Side-chain substitutions in a nanobody against a PRC-barrel domain-containing protein

The starting design was a nanobody modelled with CDR2, CDR3 and part of its framework against a PRC-barrel domain-containing protein, possibly a single domain of it. Every structure and binding outcome here was computed, and nothing was measured.

Target: MTDFMADSRNDLIASDRVEGTDVYNREGEHLGKIDNFMVEKRSGQVRYAVLSFGGFLGIGNDHYPLPWSVLTYDTDKGGYVIDLDKDVLDNAPRYAADARPDYDEAYGRNVYQYYGVVYPW

Starting nanobody: QVQLQESGGGLVQAGGSLRLSCAAAGRSISTYDMGWFRQAPGKEREFVGTMYSALGDTYYADSVKGRFIISRDNAKNTVYLQMNSLKPEDTAVYYCAAYKISLSTGEEYVYWGQGTQVTVSS

Structure prediction before any mutation:
């Protein structure tokens, strides 16, 4: 990963500050909140942010696994922006909060492929 | 416009199995979340389960979890409910539903089938 070139800034955030952070689309509409993120047990690398939004016919809440790289923090909004087209979530991979899938390799490849992000693992 | 028609209902003995079909016409259901509901006489309609459109993730009501399986065949524009280990308490009219929301327009699309009767005898 490329380091900062001229200035050093605090590039770290505590996990409990990420969780519950608001998420917006490019148009500035509030979508939902970061529910959690999925971290590889051995390396500590964050593989997914999990957005909480919606629900099937108002039943429960949906979780949207997102590759971390599709999120950009916006200091003016105090939250994350999904740096993708506004309709990207209409058909995005999602599951009911109470029925989390196994995040195995096949699942991860499908999620990353949907967002057009290279699956590095 | 999506038109949904359930079939495959009938009379079955407790412990038996049935497979319900929900055939769609008018539009492809490939981008719709598809669900099953049921309504027993004198009771309100209750959620049975859903299959999300994208990766086929499923979610079931506790009362049917482990016994019912939703599947989808997009080529036939049909969703199925495989019901195993049936109990008299599963007796109801079963309804198929299709749900989609367009976040770009804010429009919700909800379609219901007409239902198929399932009767489980002891």
């Amino acid at each position: 990963m490329t380091d900062f070139m001229a200035d050093s800034r605090n590039d770290l955030i505590a996990s409990d500050r990420v969780e519950g952070t608001d998420v917006y689309n490019r148009e500035g509409e509030h979508l939902g909140k970061i529910d959690n993120f999925m971290v590889e047990k051995r390396s500590g690398q964050v593989r997914y942010a999990v957005l909480s939004f919606g629900g099937f016919l108002g039943i429960g809440n949906d979780h949207y696994p997102l590759p971390w790289s599709v999120l950009t923090y916006d200091t003016d909004k105090g939250g994350y922006v999904i740096d993708l087209d506004k309709d990207v979530l209409d058909n995005a991979p999602r599951y009911a909060a109470d029925a989390r899938p196994d995040y195995d390799e096949a699942y991860g490849r499908n999620v990353y492929q949907y967002y057009g992000v290279v699956y590095p693992w | 416009q999506v038109q949904l028609q359930e079939s495959g209902g009938g009379l079955v003995q407790a412990g038996g199995s049935l497979r319900l079909s929900c055939a769609a016409a008018g539009r492809s259901i490939s981008t719709y979340d598809m669900g099953w509901f049921r309504q027993a006489p004198g009771k309100e309609r209750e959620f049975v389960g859903t299959m999300y459109s994208a990766l086929g993730d499923t979610y079931y009501a506790d009362s049917v979890k482990g016994r019912f399986i939703i599947s989808r065949d997009n080529a036939k524009n049909t969703v199925y409910l495989q019901m195993n280990s049936l109990k008299p308490e599963d007796t109801a009219v079963y309804y198929c539903a299709a749900y989609k929301i367009s976040l770009s327009t804010g429009e919700e699309y909800v379609y219901w089938g007409q239902g198929t009767q399932v009767t489980v005898s002891s």

Numbering is sequential along each chain, with no antibody scheme. The nanobody's framework residues Phe37, Phe47 and Trp112 met a target loop carrying Phe56, Leu57 and Ile59. CDR2 lay along target residues 93 to 99, while CDR3 reached target Phe53, Leu89 and Asp90. Each candidate was built on and compared with the best design so far, the incumbent.

The first candidate, p.Asp33Tyr/p.Leu103His/p.Val110Met, was predicted to weaken binding severely. No reliable pose emerged. Previously, binder Asp33 had formed a salt bridge with target Arg94, Leu103 had touched target Phe53 and Leu89, and Val110 had met target Leu57. Lost charge pairing or poorer hydrophobic fit could be responsible, but the substitutions were not separated.

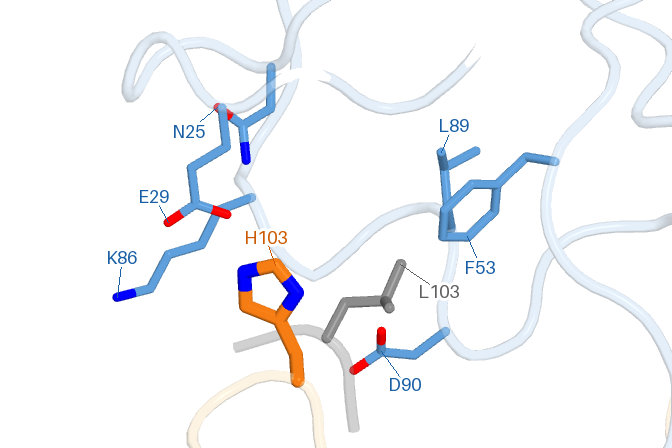
p.Leu103His laid onto the earlier pose near target Phe53, Leu89 and Asp90, with the old side chain gray, the new one orange and target residues blue. Only one of the repeated predictions is pictured each time, with dashes for its possible hydrogen bonds; the text follows the consensus of the predictions, so the two can differ.

With p.Ala54Met in CDR2, the modelled interaction got stronger. Alanine had touched only target Pro93, whereas methionine also reached Asn91 and Tyr114. Its long, flexible side chain probably covered surface that a methyl group could not. This became the incumbent.

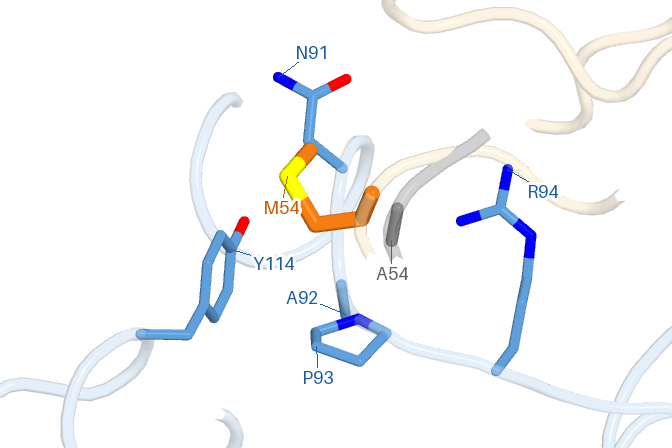
p.Ala54Met with target Asn91, Pro93 and Tyr114.

In CDR3, p.Thr105His was expected to reduce affinity sharply and was dropped. Threonine had only grazed target Lys86, and histidine found no consistent partner. Binder Leu103 also lost touch with target Leu31 and Leu51, hinting at a shifted loop, though the contacts hardly explain so large a decline.

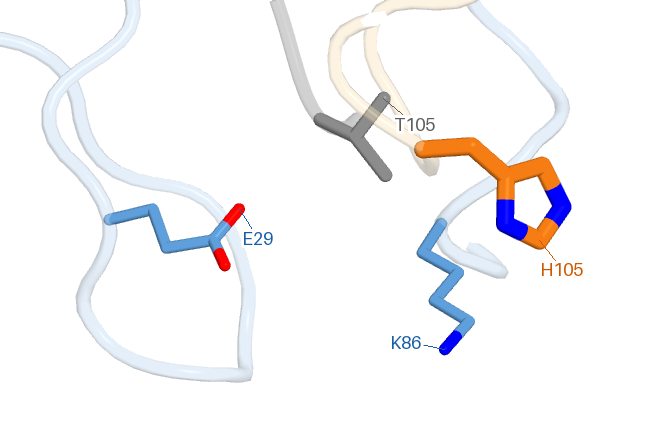
p.Thr105His with target Glu29 and Lys86.

Also in CDR3, p.Tyr99Arg left predicted binding about the same. Tyrosine had rested on target Phe56 and Leu57. Arginine kept Phe56, gave up Leu57 and formed a salt bridge with target Asp62, but sat near the similarly charged Arg94. Gains and costs may have cancelled, and the incumbent stayed.

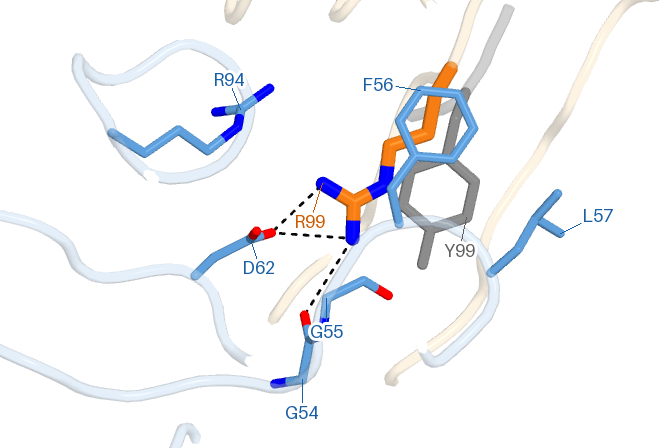
p.Tyr99Arg with target Phe56, Leu57, Asp62 and Arg94.

Combining p.Tyr52Leu/p.Asp57Gln/p.Leu103Phe was predicted to diminish binding drastically, and gave no dependable pose. Binder Tyr52 had hydrogen-bonded to target Asp62 and lain along residues 94 to 96, Asp57 had touched target Tyr95, and Leu103 had occupied a hydrophobic patch. Leucine cannot replace a tyrosine hydroxyl, and phenylalanine may have fitted the patch poorly, but neither can be singled out.

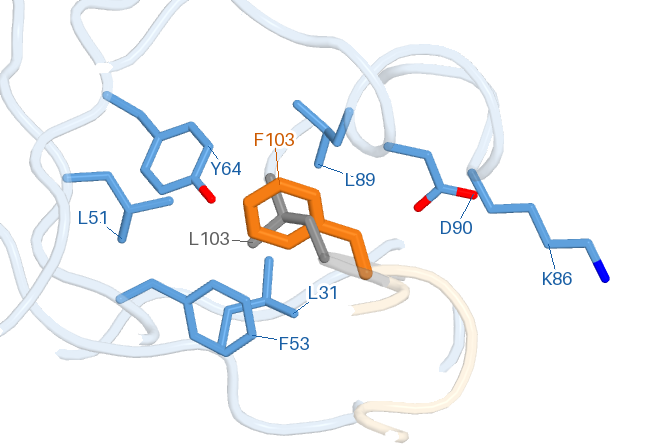
p.Leu103Phe with target Leu31, Leu51, Phe53, Tyr64 and Leu89.

The CDR3 substitution p.Gly106His was expected to enhance affinity. Where glycine had merely brushed target Phe53, histidine packed against it and hydrogen-bonded to the backbone of target His30. A ring with polar nitrogens can do both jobs, which apparently outweighed hydrogen bonds lost from binder Tyr99 and Ser104. It was carried forward alongside Met54.

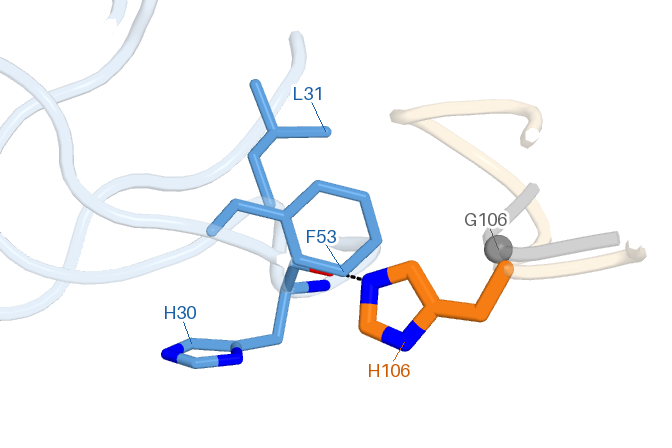
p.Gly106His with target His30, Leu31 and Phe53.

Next, p.Leu55Phe/p.Asp57Asn/p.Tyr99Arg was predicted to boost binding, and all three were kept. In CDR2, Phe55 retained leucine's contacts with target Pro93, Tyr107 and Asn110 and added Val111. Binder Asn57 traded contact with target Tyr95 for a hydrogen bond to the Arg94 backbone, while Arg99 again paired with target Asp62. Since arginine alone had been neutral earlier, the CDR2 pair may have mattered more, although the credit cannot be divided.

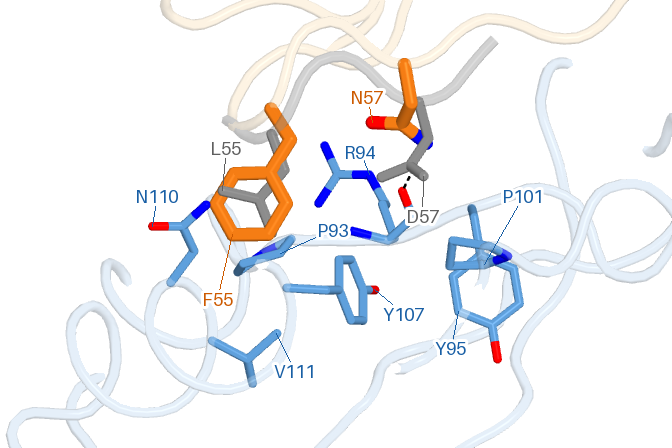
p.Leu55Phe and p.Asp57Asn with target Pro93, Arg94, Tyr95, Tyr107, Asn110 and Val111.

Under p.Phe55Gly, the modelled interaction became much weaker, so phenylalanine stayed. Glycine held none of the ring's contacts with target Pro93, Tyr107, Asn110 and Val111, and neighbouring binder Met54 lost target Asn91. This suggests that hydrophobic bulk here anchored CDR2, though glycine's flexibility may also have cost something.

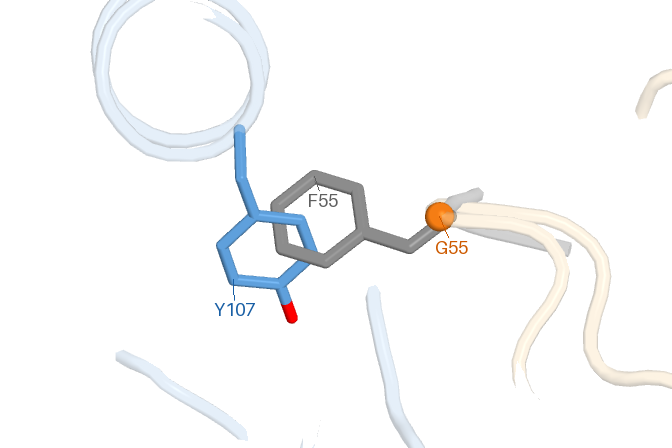
p.Phe55Gly near target Tyr107, with the old binder laid onto the new pose.

Predicted affinity barely moved with p.Leu103Pro, which was not adopted. Proline kept leucine's contacts with target Phe53, Tyr64 and Leu89 and added Leu31. It has no backbone NH, and the hydrogen bond to target Asp90 disappeared. That bond seemed dispensable here, perhaps because packing persisted and binder Ser102 bonded to Asp90 instead.

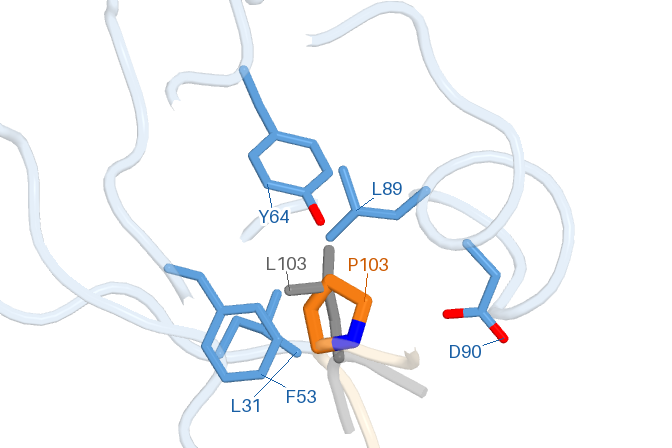
p.Leu103Pro with target Leu31, Phe53, Tyr64, Leu89 and Asp90.

The charge reversal p.Arg99Glu was predicted to weaken binding and was set aside. Glutamate still touched target Phe56 and gained packing and a backbone hydrogen bond at target Leu57, but the Asp62 salt bridge was gone. Because neutral tyrosine had matched arginine earlier, a negative charge near target Asp62 may have been the greater problem.

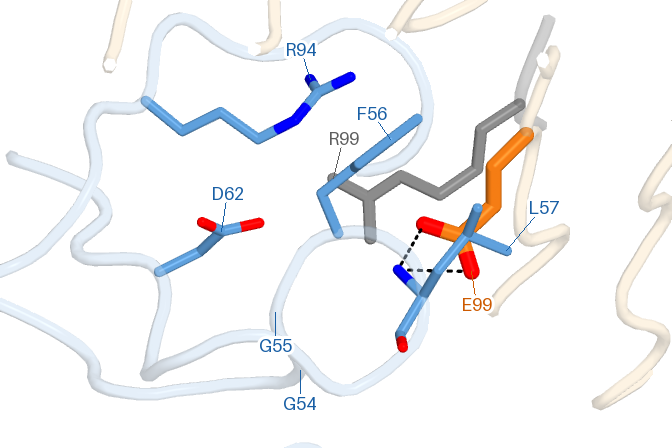
p.Arg99Glu with target Phe56, Leu57, Asp62 and Arg94.

Restoring starting residues through p.Phe55Leu/p.Arg99Tyr/p.His106Gly was expected to reduce affinity greatly. Binder Leu55 reached only target Pro93 and Tyr107. Tyr99 regained target Leu57 but lacked the salt bridge, and Gly106 lost the bond to target His30 and most contact with Phe53. The result agreed with the earlier gains without ranking them, and the incumbent stood.

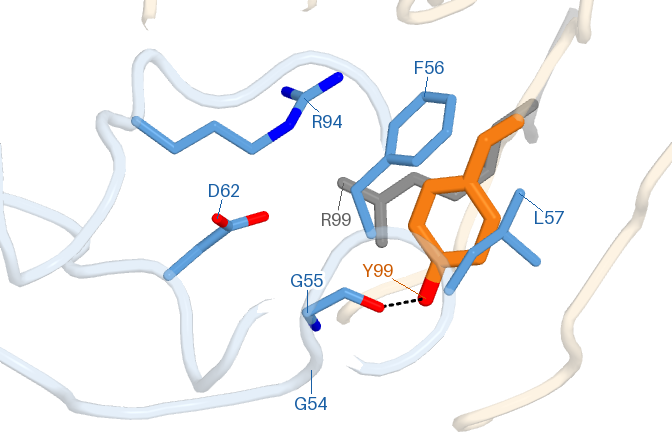
p.Arg99Tyr with target Gly55, Phe56, Leu57 and Asp62.

For p.Leu103Met, the modelled interaction was essentially unchanged. Methionine preserved the packing on target Phe53, Tyr64 and Leu89 and the backbone bond to Asp90, and also touched Leu31. The patch apparently accepted another nonpolar side chain of similar size, but leucine remained.

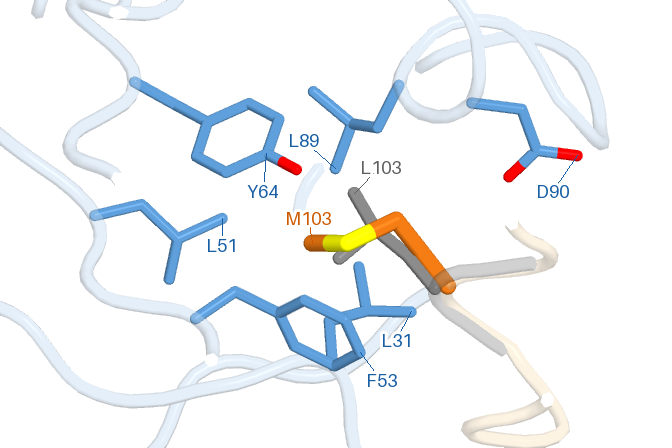
p.Leu103Met with target Leu31, Phe53, Tyr64, Leu89 and Asp90.

In CDR2, p.Tyr59Phe made little difference to predicted binding and was not kept. Removing the hydroxyl ended a hydrogen bond to target Asp98, while the ring stayed on Ala96 and Asp98 and added Ala99. The hydroxyl therefore seemed to contribute little.

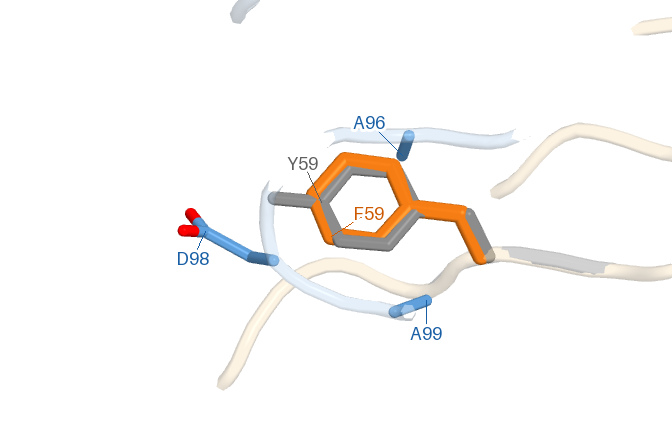
p.Tyr59Phe with target Ala96, Asp98 and Ala99.

The substitution p.Leu103Tyr was predicted to diminish binding heavily, leaving the incumbent in place. Tyrosine retained leucine's contacts and even hydrogen-bonded to target Tyr64, so its own contacts did not explain the result. Nearby, binder Ser102, Ser104 and Glu108 lost contacts with target Lys86, Glu29 and Leu57, respectively. A large, rigid ring may have displaced CDR3, although tolerated substitutions here had shed some of these contacts too.

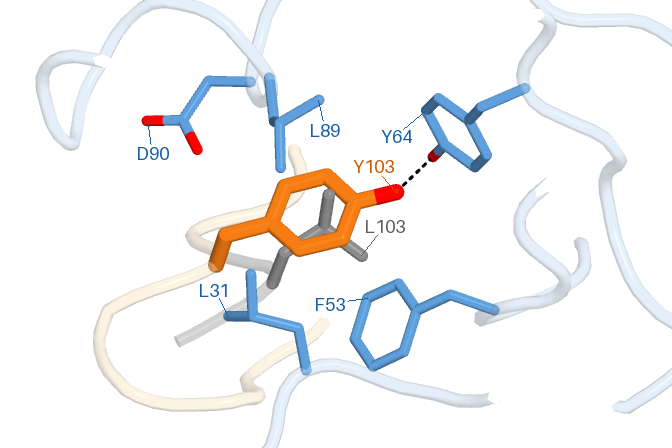
p.Leu103Tyr with target Phe53, Tyr64, Leu89 and Asp90.

With p.Thr31Ile/p.Asp33Glu/p.Glu108Asp, the modelled interaction got far weaker, and no credible pose was found. In CDR1, Thr31 had skimmed target Asn91, while Asp33 had paired with target Arg94 close to the acidic Asp62. In CDR3, Glu108 had hydrogen-bonded to the backbone of target Leu57. Both acidic swaps preserved charge but altered reach, which may have mattered, though the isoleucine cannot be excluded.

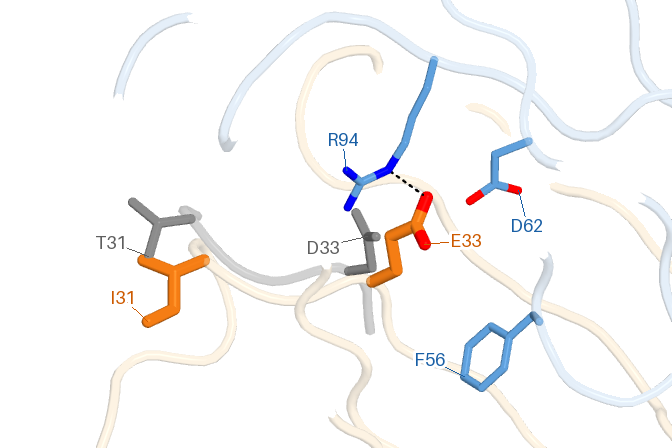
p.Asp33Glu and p.Thr31Ile with target Phe56, Asp62 and Arg94.

The best design overall carried p.Ala54Met/p.Leu55Phe/p.Asp57Asn/p.Tyr99Arg/p.Gly106His. It had a confidently modelled interface and was predicted to bind far more strongly than the start.

Final nanobody: QVQLQESGGGLVQAGGSLRLSCAAAGRSISTYDMGWFRQAPGKEREFVGTMYSMFGNTYYADSVKGRFIISRDNAKNTVYLQMNSLKPEDTAVYYCAARKISLSTHEEYVYWGQGTQVTVSS

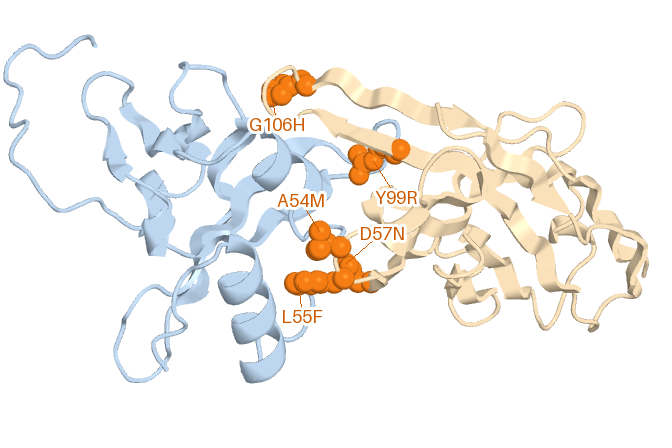
The final complex, with the target pale blue, the binder pale orange and side chains differing from the start as orange spheres.

The predictions favor substantial hydrophobic side chains at binder positions 54 and 55, covering target Pro93 and the helix bearing Tyr107 and Tyr114. They favor histidine at 106 against target His30 and Phe53, and a nonaromatic hydrophobe at 103, where leucine, methionine and proline were comparable. Position 99 accepted arginine or tyrosine, position 59 accepted either aromatic tried, and Asn57 belonged to a successful combination.

Binder Phe37, Val110 and Trp112 covered the target's Phe56–Leu57 loop, while Asp33, Tyr52 and Glu108 supplied polar contacts. These look worth preserving, although none was tested alone. The predictions argue against glycine at 55, glutamate at 99, histidine at 105 and tyrosine at 103, with weaker evidence against other aromatic rings at 103.